The stretch of target this binder had to cover asks for several kinds of chemistry at once. The target is the DUF4365 domain-containing protein from *Ruminococcus*, and much of the site is one of its helices. Basic side chains line part of that helix, small alanines leave a shallow, greasy surface further along, and a histidine sits near its start. A neighbouring strand adds an acidic residue, and a loop exposes backbone. A binder must therefore place negative charge, greasy bulk and hydrogen-bonding groups each in its proper place. Everything said here about structure or binding was computed; nothing was measured.

Target sequence: MASRKSTHVTETRSRTKFAAMIANYRNGDALFREITERDYGIDGLLELFNDGIPTGKFALIQLKGSASTIVPLKTEPFVSVGGVSASNIQYAFQTNIPVIIVYISLKTGSSYYYADMHTIVSEDILETAQNNESGKTTLRIPVGNCALDNIEPLVEIINNYYERRQSN

Starting binder: SNPYLVYYRRILEQIKESIQNGESDEIIDKLVDMLFSILPYVSPEDRKEILKELDEFLEEEAKK

A model of the two together, with the target as the first chain:
């Protein structure tokens, strides 16, 4: 009974903390819509506004939570995040909107690691995930891609993506 | 004055009660999913308040 409560509480905590960070962004200039269908490993859609006006800028979010402190690799300046599906990685290569992975630690408050999937995946990593029995792999996020209790880095990724797209 | 405000409060209380009473993960998951599905339709201020309240409740439950 108590064990079941603790396990379920951990998953809902990750979703709640992430949603709360988004809700605290300015005066409602970010909105997160969870996706309940299991589609490409995506947990939700993040939409940006400017003073309540839709900007047309979106990101797909893969949320990963850890009940433990996220510990960097001993010899390399990265953290490892497991359980990333091949379909999620493939989608990041093929879609016209950013796909952002968010790796949040419940032990250290609302701290999290993040990355634009495009910057941390490769064809080799995709092939590895496709060949694994689980259909999943581990990604590495630079330790410098870390934030506490705010989504400004995610907003920056989104804005930069659309800026580059317009330049091309 | 937002009609979703009354609705989300009812769901939030059901989530709390279900967790405290040790109800099944399936029931709790559906209630949480319902709450999160309506959050886009409440005001930004109400959304902050709802999520703060849920986060504080879950923090207390995690200590047990």
């Amino acid at each position: 009974m108590a064990s079941r409560k603790s396990t379920h509480v951990t998953e809902t905590r990750s979703r709640t903390k992430f949603a709360a960070m988004i809700a605290n962004y300015r005066n409602g200039d970010a909105l997160f819509r969870e996706i309940t269908e299991r589609d490409y490993g995506i947990d939700g859609l993040l939409e940006l506004f400017n003073d309540g006006i839709p900007t047309g800028k979106f990101a797909l979010i893969q949320l990963k939570g850890s009940a433990s402190t996220i510990v960097p690799l001993k010899t390399e300046p990265f953290v490892s995040v497991g359980g990333v599906s091949a379909s999620n990685i493939q989608y990041a290569f093929q879609t016209n909107i950013p796909v952002i992975i968010v790796y949040i630690s419940l032990k250290t408050g609302s701290s999290y690691y993040y990355a634009d999937m495009h910057t941390i995946v490769s064809e080799d990593i995709l092939e590895t995930a496709q060949n694994n029995e689980s259909g999943k792999t581990t990604l590495r996020i630079p330790v410098g891609n870390c934030a506490l209790d705010n989504i400004e880095p995610l907003v920056e990724i989104i804005n930069n993506y659309y800026e580059r797209r317009q330049s091309n | 004055s937002n009609p979703y405000l009354v609705y989300y409060r009812r769901i939030l209380e059901q989530i709390k009660e279900s967790i405290q009473n040790g109800e099944s993960d399936e029931i709790i998951d559906k209630l949480v999913d319902m709450l999160f599905s309506i959050l886009p339709y409440v005001s930004p201020e109400d959304r902050k308040e709802i999520l703060k309240e849920l986060d504080e409740f879950l923090e207390e439950e995690a200590k047990k």

In the starting model, binder helices 2 and 3 made the contacts. Helix 2 ran from the target's His8 past Thr12 and Arg15 to Leu31, and helix 3 from the target's Asn27 and Gly28 back along Ala23, Ala20 and Ala19 to Arg13. Substitutions were tried in turn, each on the working design of the moment.

## Phe36→Val

It was through Phe36→Val, in binder helix 2, that the first candidate was modified, and its predicted affinity for the target fell sharply. Phe36 had lain against the target's Arg15, Thr16 and Glu34. With valine the model settled on no trustworthy arrangement, so no replacement contacts could be read. A likely reason is that valine is smaller and has no aromatic ring, leaving much of that surface uncovered. The starting binder remained the working design.

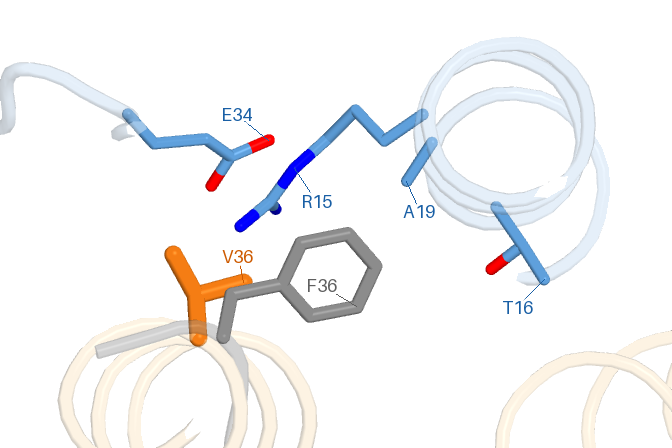
Close-up of Phe36→Val, with the variant laid onto the earlier design's pose: old side chain gray, new one orange, and the target's Arg15, Thr16, Ala19 and Glu34 blue. Each close-up shows one of several predicted models, with close polar atoms joined by dashes; only those that persist from model to model count as bonds in the text.

## Pro44→Asn

Binding with Pro44→Asn, in binder helix 3, was predicted to improve. Pro44 had touched the target's Asn27 and Gly28. Asn44 kept the glycine contact and its side chain formed a hydrogen bond to the backbone of the target's Ala23, while the binder's Pro40 also reached the target's Arg33. The gain plausibly came from the polar amide, which can hydrogen-bond where proline's side chain cannot. Asn44 was carried forward into the working design.

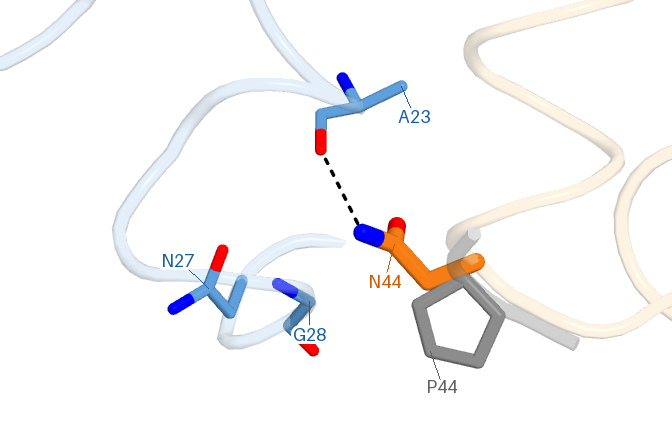
Close-up of Pro44→Asn with the target's Ala23, Asn27 and Gly28.

## Phe36→Val, with Asn44 in place

Phe36→Val, now tested beside Asn44, was again predicted to weaken binding severely. Phe36 still covered the target's Arg15, Thr16 and Glu34 in the working design, and the valine version once more gave no reliable pose. The new asparagine evidently did not make up for the lost aromatic bulk, if that is indeed the cause. Phe36 stayed.

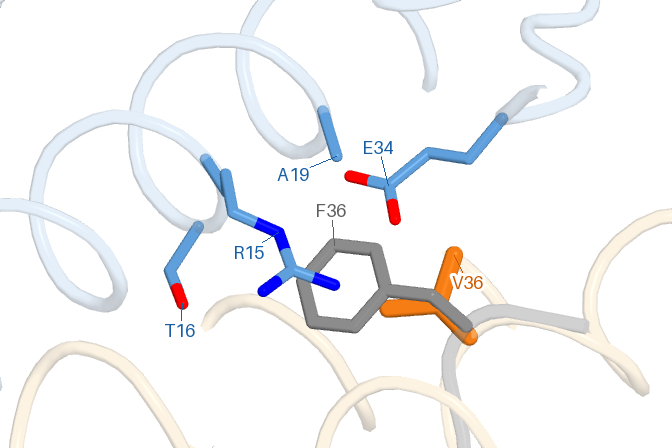
Close-up of Phe36→Val, with the variant laid onto the earlier design's pose, showing the target's Arg15, Thr16, Ala19 and Glu34.

## Val32→Ile

Once Val32→Ile was introduced in binder helix 2, the binder became a weaker one by prediction. Val32 had rested on the target's Thr12; the longer isoleucine kept that contact and added one to the target's His8. On contacts alone this looks like a gain, so they do not explain the result. The extra bulk may have fitted poorly, but the model does not show that directly. Val32 was retained.

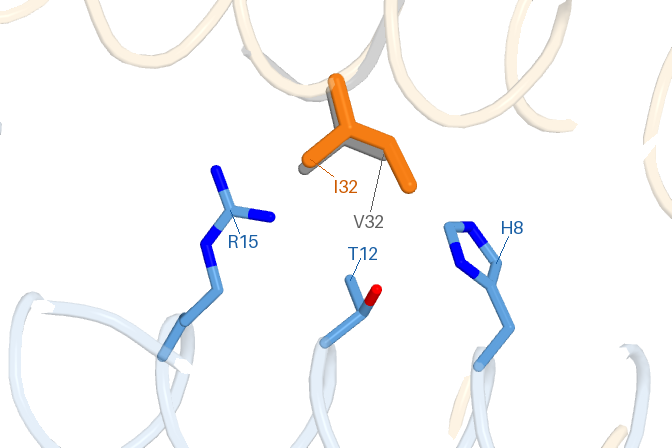
Close-up of Val32→Ile with the target's His8, Thr12 and Arg15.

## Leu51→Gln

It was through Leu51→Gln, in binder helix 3, that this candidate differed from the working design, and its predicted affinity dropped steeply. Leu51 had nestled against the target's Ala19 and Ala20. The glutamine variant yielded no dependable pose, and so no contacts to compare. Glutamine is about as long as leucine but polar, which probably suits a surface of alanine methyl groups poorly. Leu51 stayed in the working design.

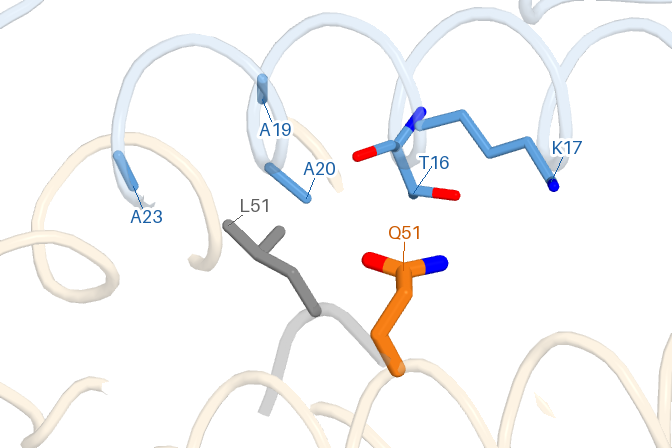
Close-up of Leu51→Gln with the target's Thr16, Lys17, Ala19, Ala20 and Ala23.

## Asn44→Glu

Binding with Asn44→Glu was predicted to worsen greatly. Asn44 had hydrogen-bonded to the backbone of the target's Ala23 and touched Gly28. Glu44 touched the target's Asn27 and Gly28 but lost the hydrogen bond, and elsewhere the binder's Ile28 lost its contact with the target's His8. Glutamate is longer and charged, so it was probably a poor stand-in for the neutral amide here. Asn44 was kept.

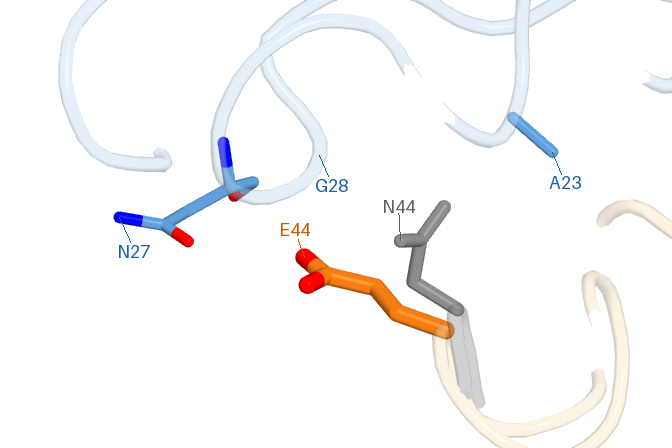
Close-up of Asn44→Glu with the target's Ala23, Asn27 and Gly28.

## Ile28→Val / Leu51→Ala

Ile28→Val and Leu51→Ala, one in each binding helix, were together predicted to weaken binding drastically. Ile28 had touched the target's His8, and Leu51 the target's Ala19 and Ala20. No credible pose emerged for the pair. Both substitutions remove greasy bulk, which may have left the surface thinly covered, but the two effects cannot be separated. The working design was unchanged.

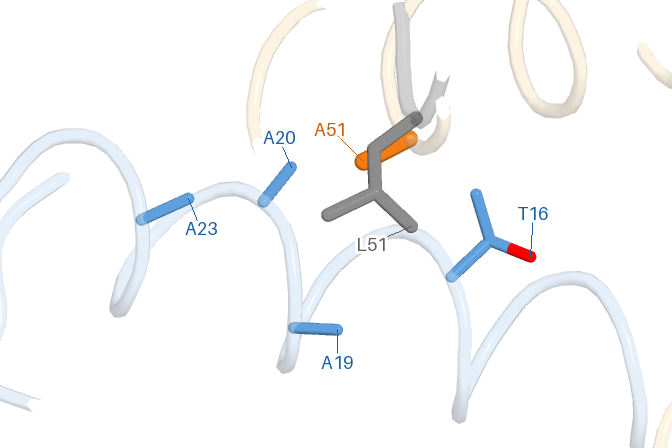
Close-up of Leu51→Ala, with the variant laid onto the earlier design's pose, showing the target's Thr16, Ala19, Ala20 and Ala23.

## Lys48→Tyr / Leu58→Met

Once Lys48→Tyr and Leu58→Met were introduced in binder helix 3, the binder became a much weaker one by prediction. Lys48 had touched the target's Ala23 and Asn24; Tyr48 kept both and added Ala20. Met58 kept Leu58's contacts with the target's Thr12 and Arg13 and added Thr16. Asn44 also gained a contact with Ala23, but the binder's Pro40 lost the target's Arg33 and its Ala62 lost Arg13. More local contact thus came with a worse prediction, perhaps because the larger tyrosine disturbed the fit. Neither substitution can be blamed alone, and neither was carried forward.

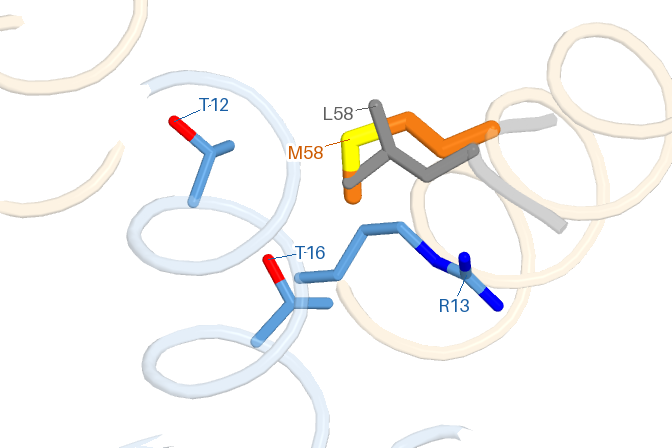
Close-up of Leu58→Met with the target's Thr12, Arg13 and Thr16.

## Asp55→Phe

It was through Asp55→Phe, in binder helix 3, that the binder was modified, and its affinity was predicted to fall. Asp55 had formed a salt bridge with the target's Lys17. Phe55 lay against Lys17 and Thr16 instead, and the binder's Glu59 lost its own salt bridge with Lys17. The simplest inference is that greasy contact did not repay the loss of negative charge beside a lysine. Asp55 stayed.

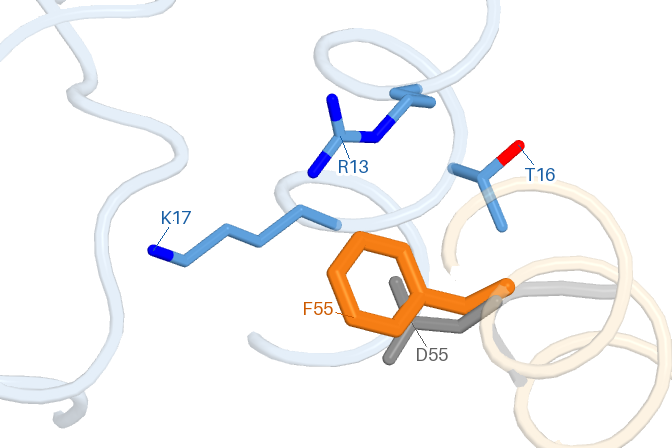
Close-up of Asp55→Phe with the target's Arg13, Thr16 and Lys17.

## Lys63→Glu

Binding with Lys63→Glu, near the end of binder helix 3, was predicted to hold about level. Neither the lysine nor the glutamate made a lasting contact with the target. Reversing a charge can matter a great deal within an interface, but here there was no partner in steady reach, which fits the flat result. The working design kept Lys63.

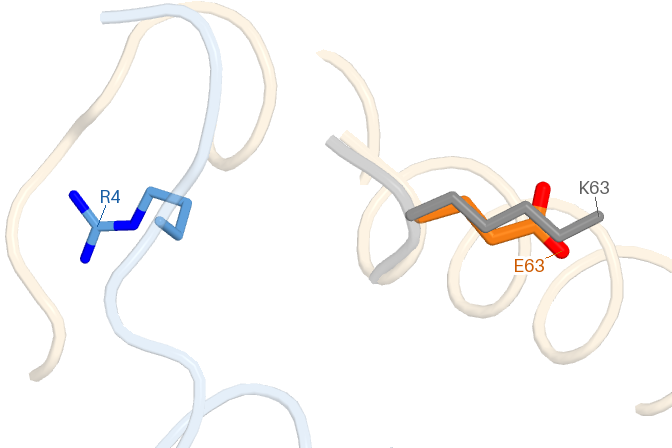
Close-up of Lys63→Glu with the target's Arg4.

## Arg47→Gln / Leu51→Phe

Arg47→Gln and Leu51→Phe, both in binder helix 3, were together predicted to weaken binding severely. Arg47 had touched the target's Ala23, and Leu51 the target's Ala19 and Ala20. The combination produced no pose worth trusting. Phenylalanine is greasy but bulkier than leucine, and may have been too large for this spot; the loss of Arg47 could have contributed equally. Both original residues remained.

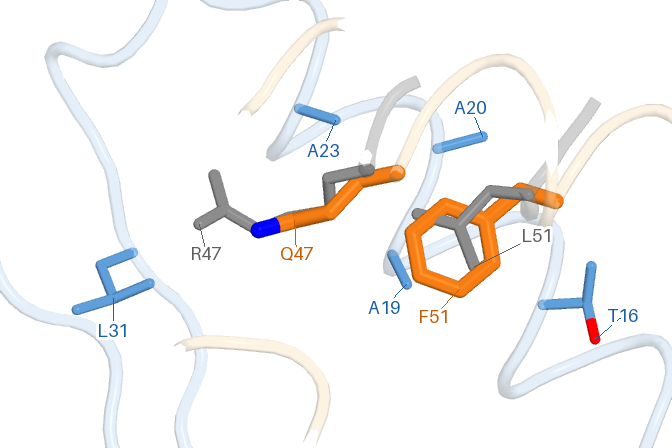
Close-up of Arg47→Gln and Leu51→Phe with the target's Thr16, Ala19, Ala20, Ala23 and Leu31.

## Glu23→Gln / Asp55→Ser

Once Glu23→Gln, in a binder loop, and Asp55→Ser, in helix 3, were introduced, the binder became a far weaker one by prediction. Residue 23 had no lasting target contact before or after. Asp55's salt bridge with the target's Lys17 disappeared, and Ser55 made only a faint contact with Thr16. Serine is short and uncharged, so losing the ionic pair is the likelier cause, although the pairing leaves some doubt. The working design was left as it was.

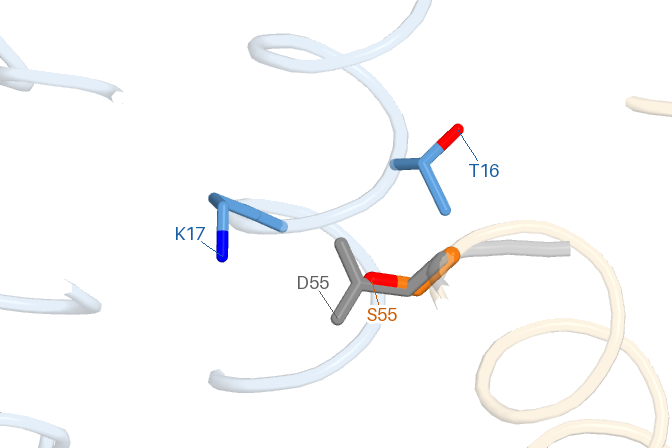
Close-up of Asp55→Ser with the target's Thr16 and Lys17.

## Asp29→Asn / Leu54→Ala

It was through Asp29→Asn, in binder helix 2, and Leu54→Ala, in helix 3, that the binder was modified, and its predicted affinity fell sharply. Asp29 had hydrogen-bonded to the target's His8; Asn29 kept only a marginal contact there. Leu54 had covered the target's Thr16, which Ala54 scarcely reached. Lost charge and lost bulk may both have hurt, in unknown shares. Asp29 and Leu54 were retained.

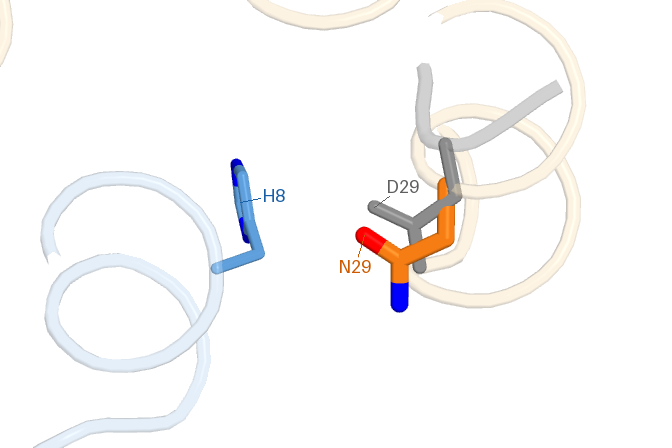
Close-up of Asp29→Asn with the target's His8.

## Met34→Gln

Binding with Met34→Gln, in binder helix 2, was predicted to improve. Neither side chain made a steady contact with the target, and the only recorded change was a loss: the binder's Ile28 no longer touched the target's His8. The contacts therefore do not explain the gain. Gln34 joined Asn44 in the working design.

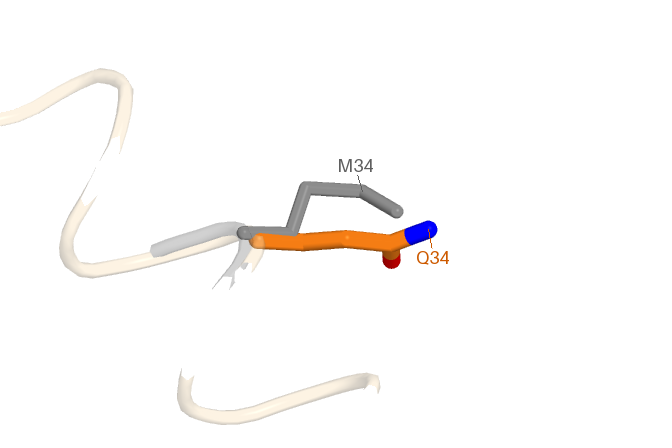
Close-up of Met34→Gln, with no target residue close enough to be drawn.

## Glu59→Lys

Glu59→Lys, in binder helix 3, was predicted to weaken binding. Glu59 had formed salt bridges with the target's Arg13 and Lys17. Lys59 still lay against Arg13, but it brought positive charge towards positive charge, a probable source of repulsion. The binder's Leu51 gained a contact with the target's Thr16, while its Ala62 lost Arg13. Glu59 stayed in the working design.

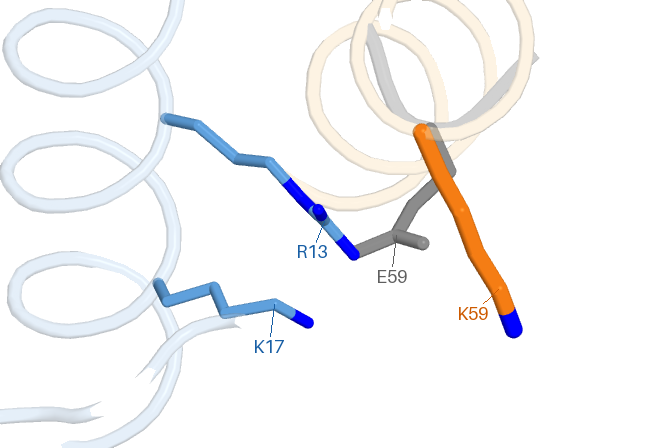
Close-up of Glu59→Lys with the target's Arg13 and Lys17.

## Tyr8→Ile / Glu59→Asp

Once Tyr8→Ile, in binder helix 1, and Glu59→Asp, in helix 3, were introduced, the binder became a tighter one by prediction. Residue 8 made no lasting target contact in either form. Asp59 preserved both salt bridges, to the target's Arg13 and Lys17, as expected of a shorter side chain with the same charge. Since the listed contacts were unchanged, they do not show where the gain arose, and neither substitution can claim it. Both were carried forward.

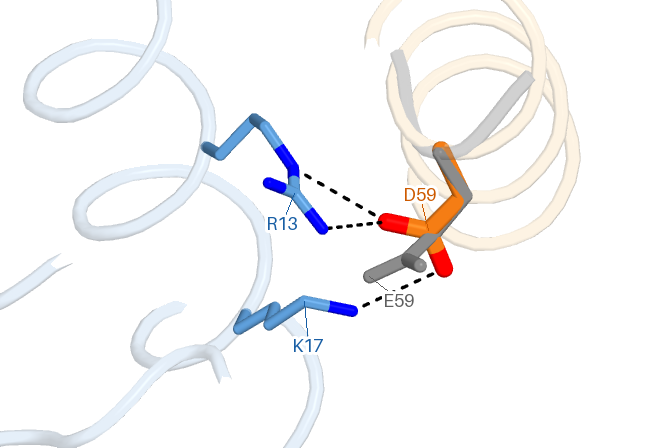
Close-up of Glu59→Asp with the target's Arg13 and Lys17.

## Asp29→Trp

It was through Asp29→Trp, in binder helix 2, that the binder was modified, and its affinity was predicted to fall. Asp29 had hydrogen-bonded to the target's His8. Trp29 lay against the same histidine without that bond. Aromatic contact apparently did not compensate for the lost acidic group. Asp29 was kept.

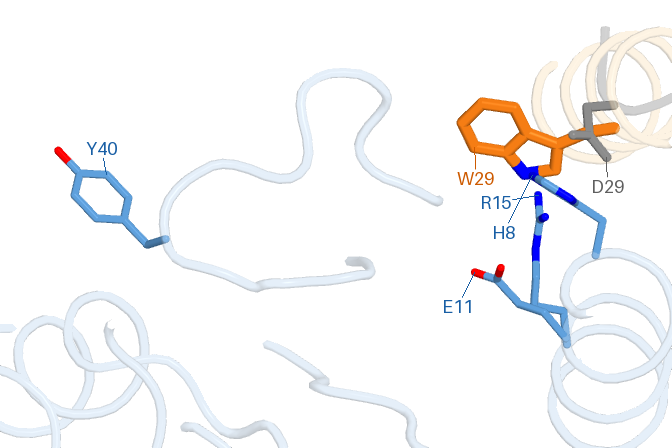
Close-up of Asp29→Trp with the target's His8, Glu11, Arg15 and Tyr40.

## The design that emerged

The best design overall was the working design holding Ile8, Gln34, Asn44 and Asp59. It was predicted to bind far more tightly than the starting binder, and its modelled interface was confident.

Final binder: SNPYLVYIRRILEQIKESIQNGESDEIIDKLVDQLFSILPYVSNEDRKEILKELDEFLDEEAKK

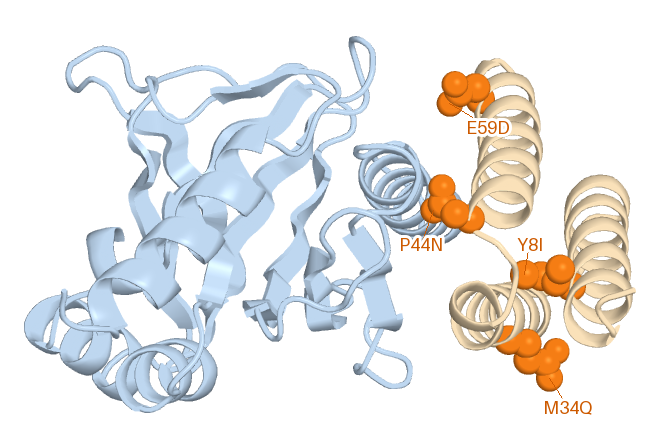
The whole final complex, with the target pale blue, the binder pale orange, and the side chains that differ from the start as orange spheres.

## What this target wants from a binder

The predictions favor acids facing the target's basic residues. Position 55 wants aspartate against Lys17: phenylalanine lost the salt bridge and fared worse, as did serine, though alongside another change. Position 59 wants an acid near Arg13 and Lys17. Glutamate and aspartate both kept the salt bridges, while lysine did worse; whether aspartate is better than glutamate remains open. At position 29, aspartate's hydrogen bond to His8 was favored over tryptophan, and probably over asparagine, which was tested only in a pair.

Greasy side chains need the right size. Position 36 favors phenylalanine over valine across Arg15, Thr16 and Glu34. Position 51 favors leucine against Ala19 and Ala20: polar glutamine failed in the predictions on its own, while smaller alanine and larger phenylalanine did so only in company. Position 32 favors valine over isoleucine beside Thr12, a warning that an added contact need not help.

Position 44 favors asparagine, a neutral side chain able to hydrogen-bond to the backbone of Ala23, over proline or glutamate. What to avoid, then, is positive charge near Arg13 and Lys17, polar groups against the alanines, and trading an ionic or hydrogen-bonding partner for greasy contact. Away from the interface, Met34→Gln shows that a predicted gain can come without any new contact to explain it.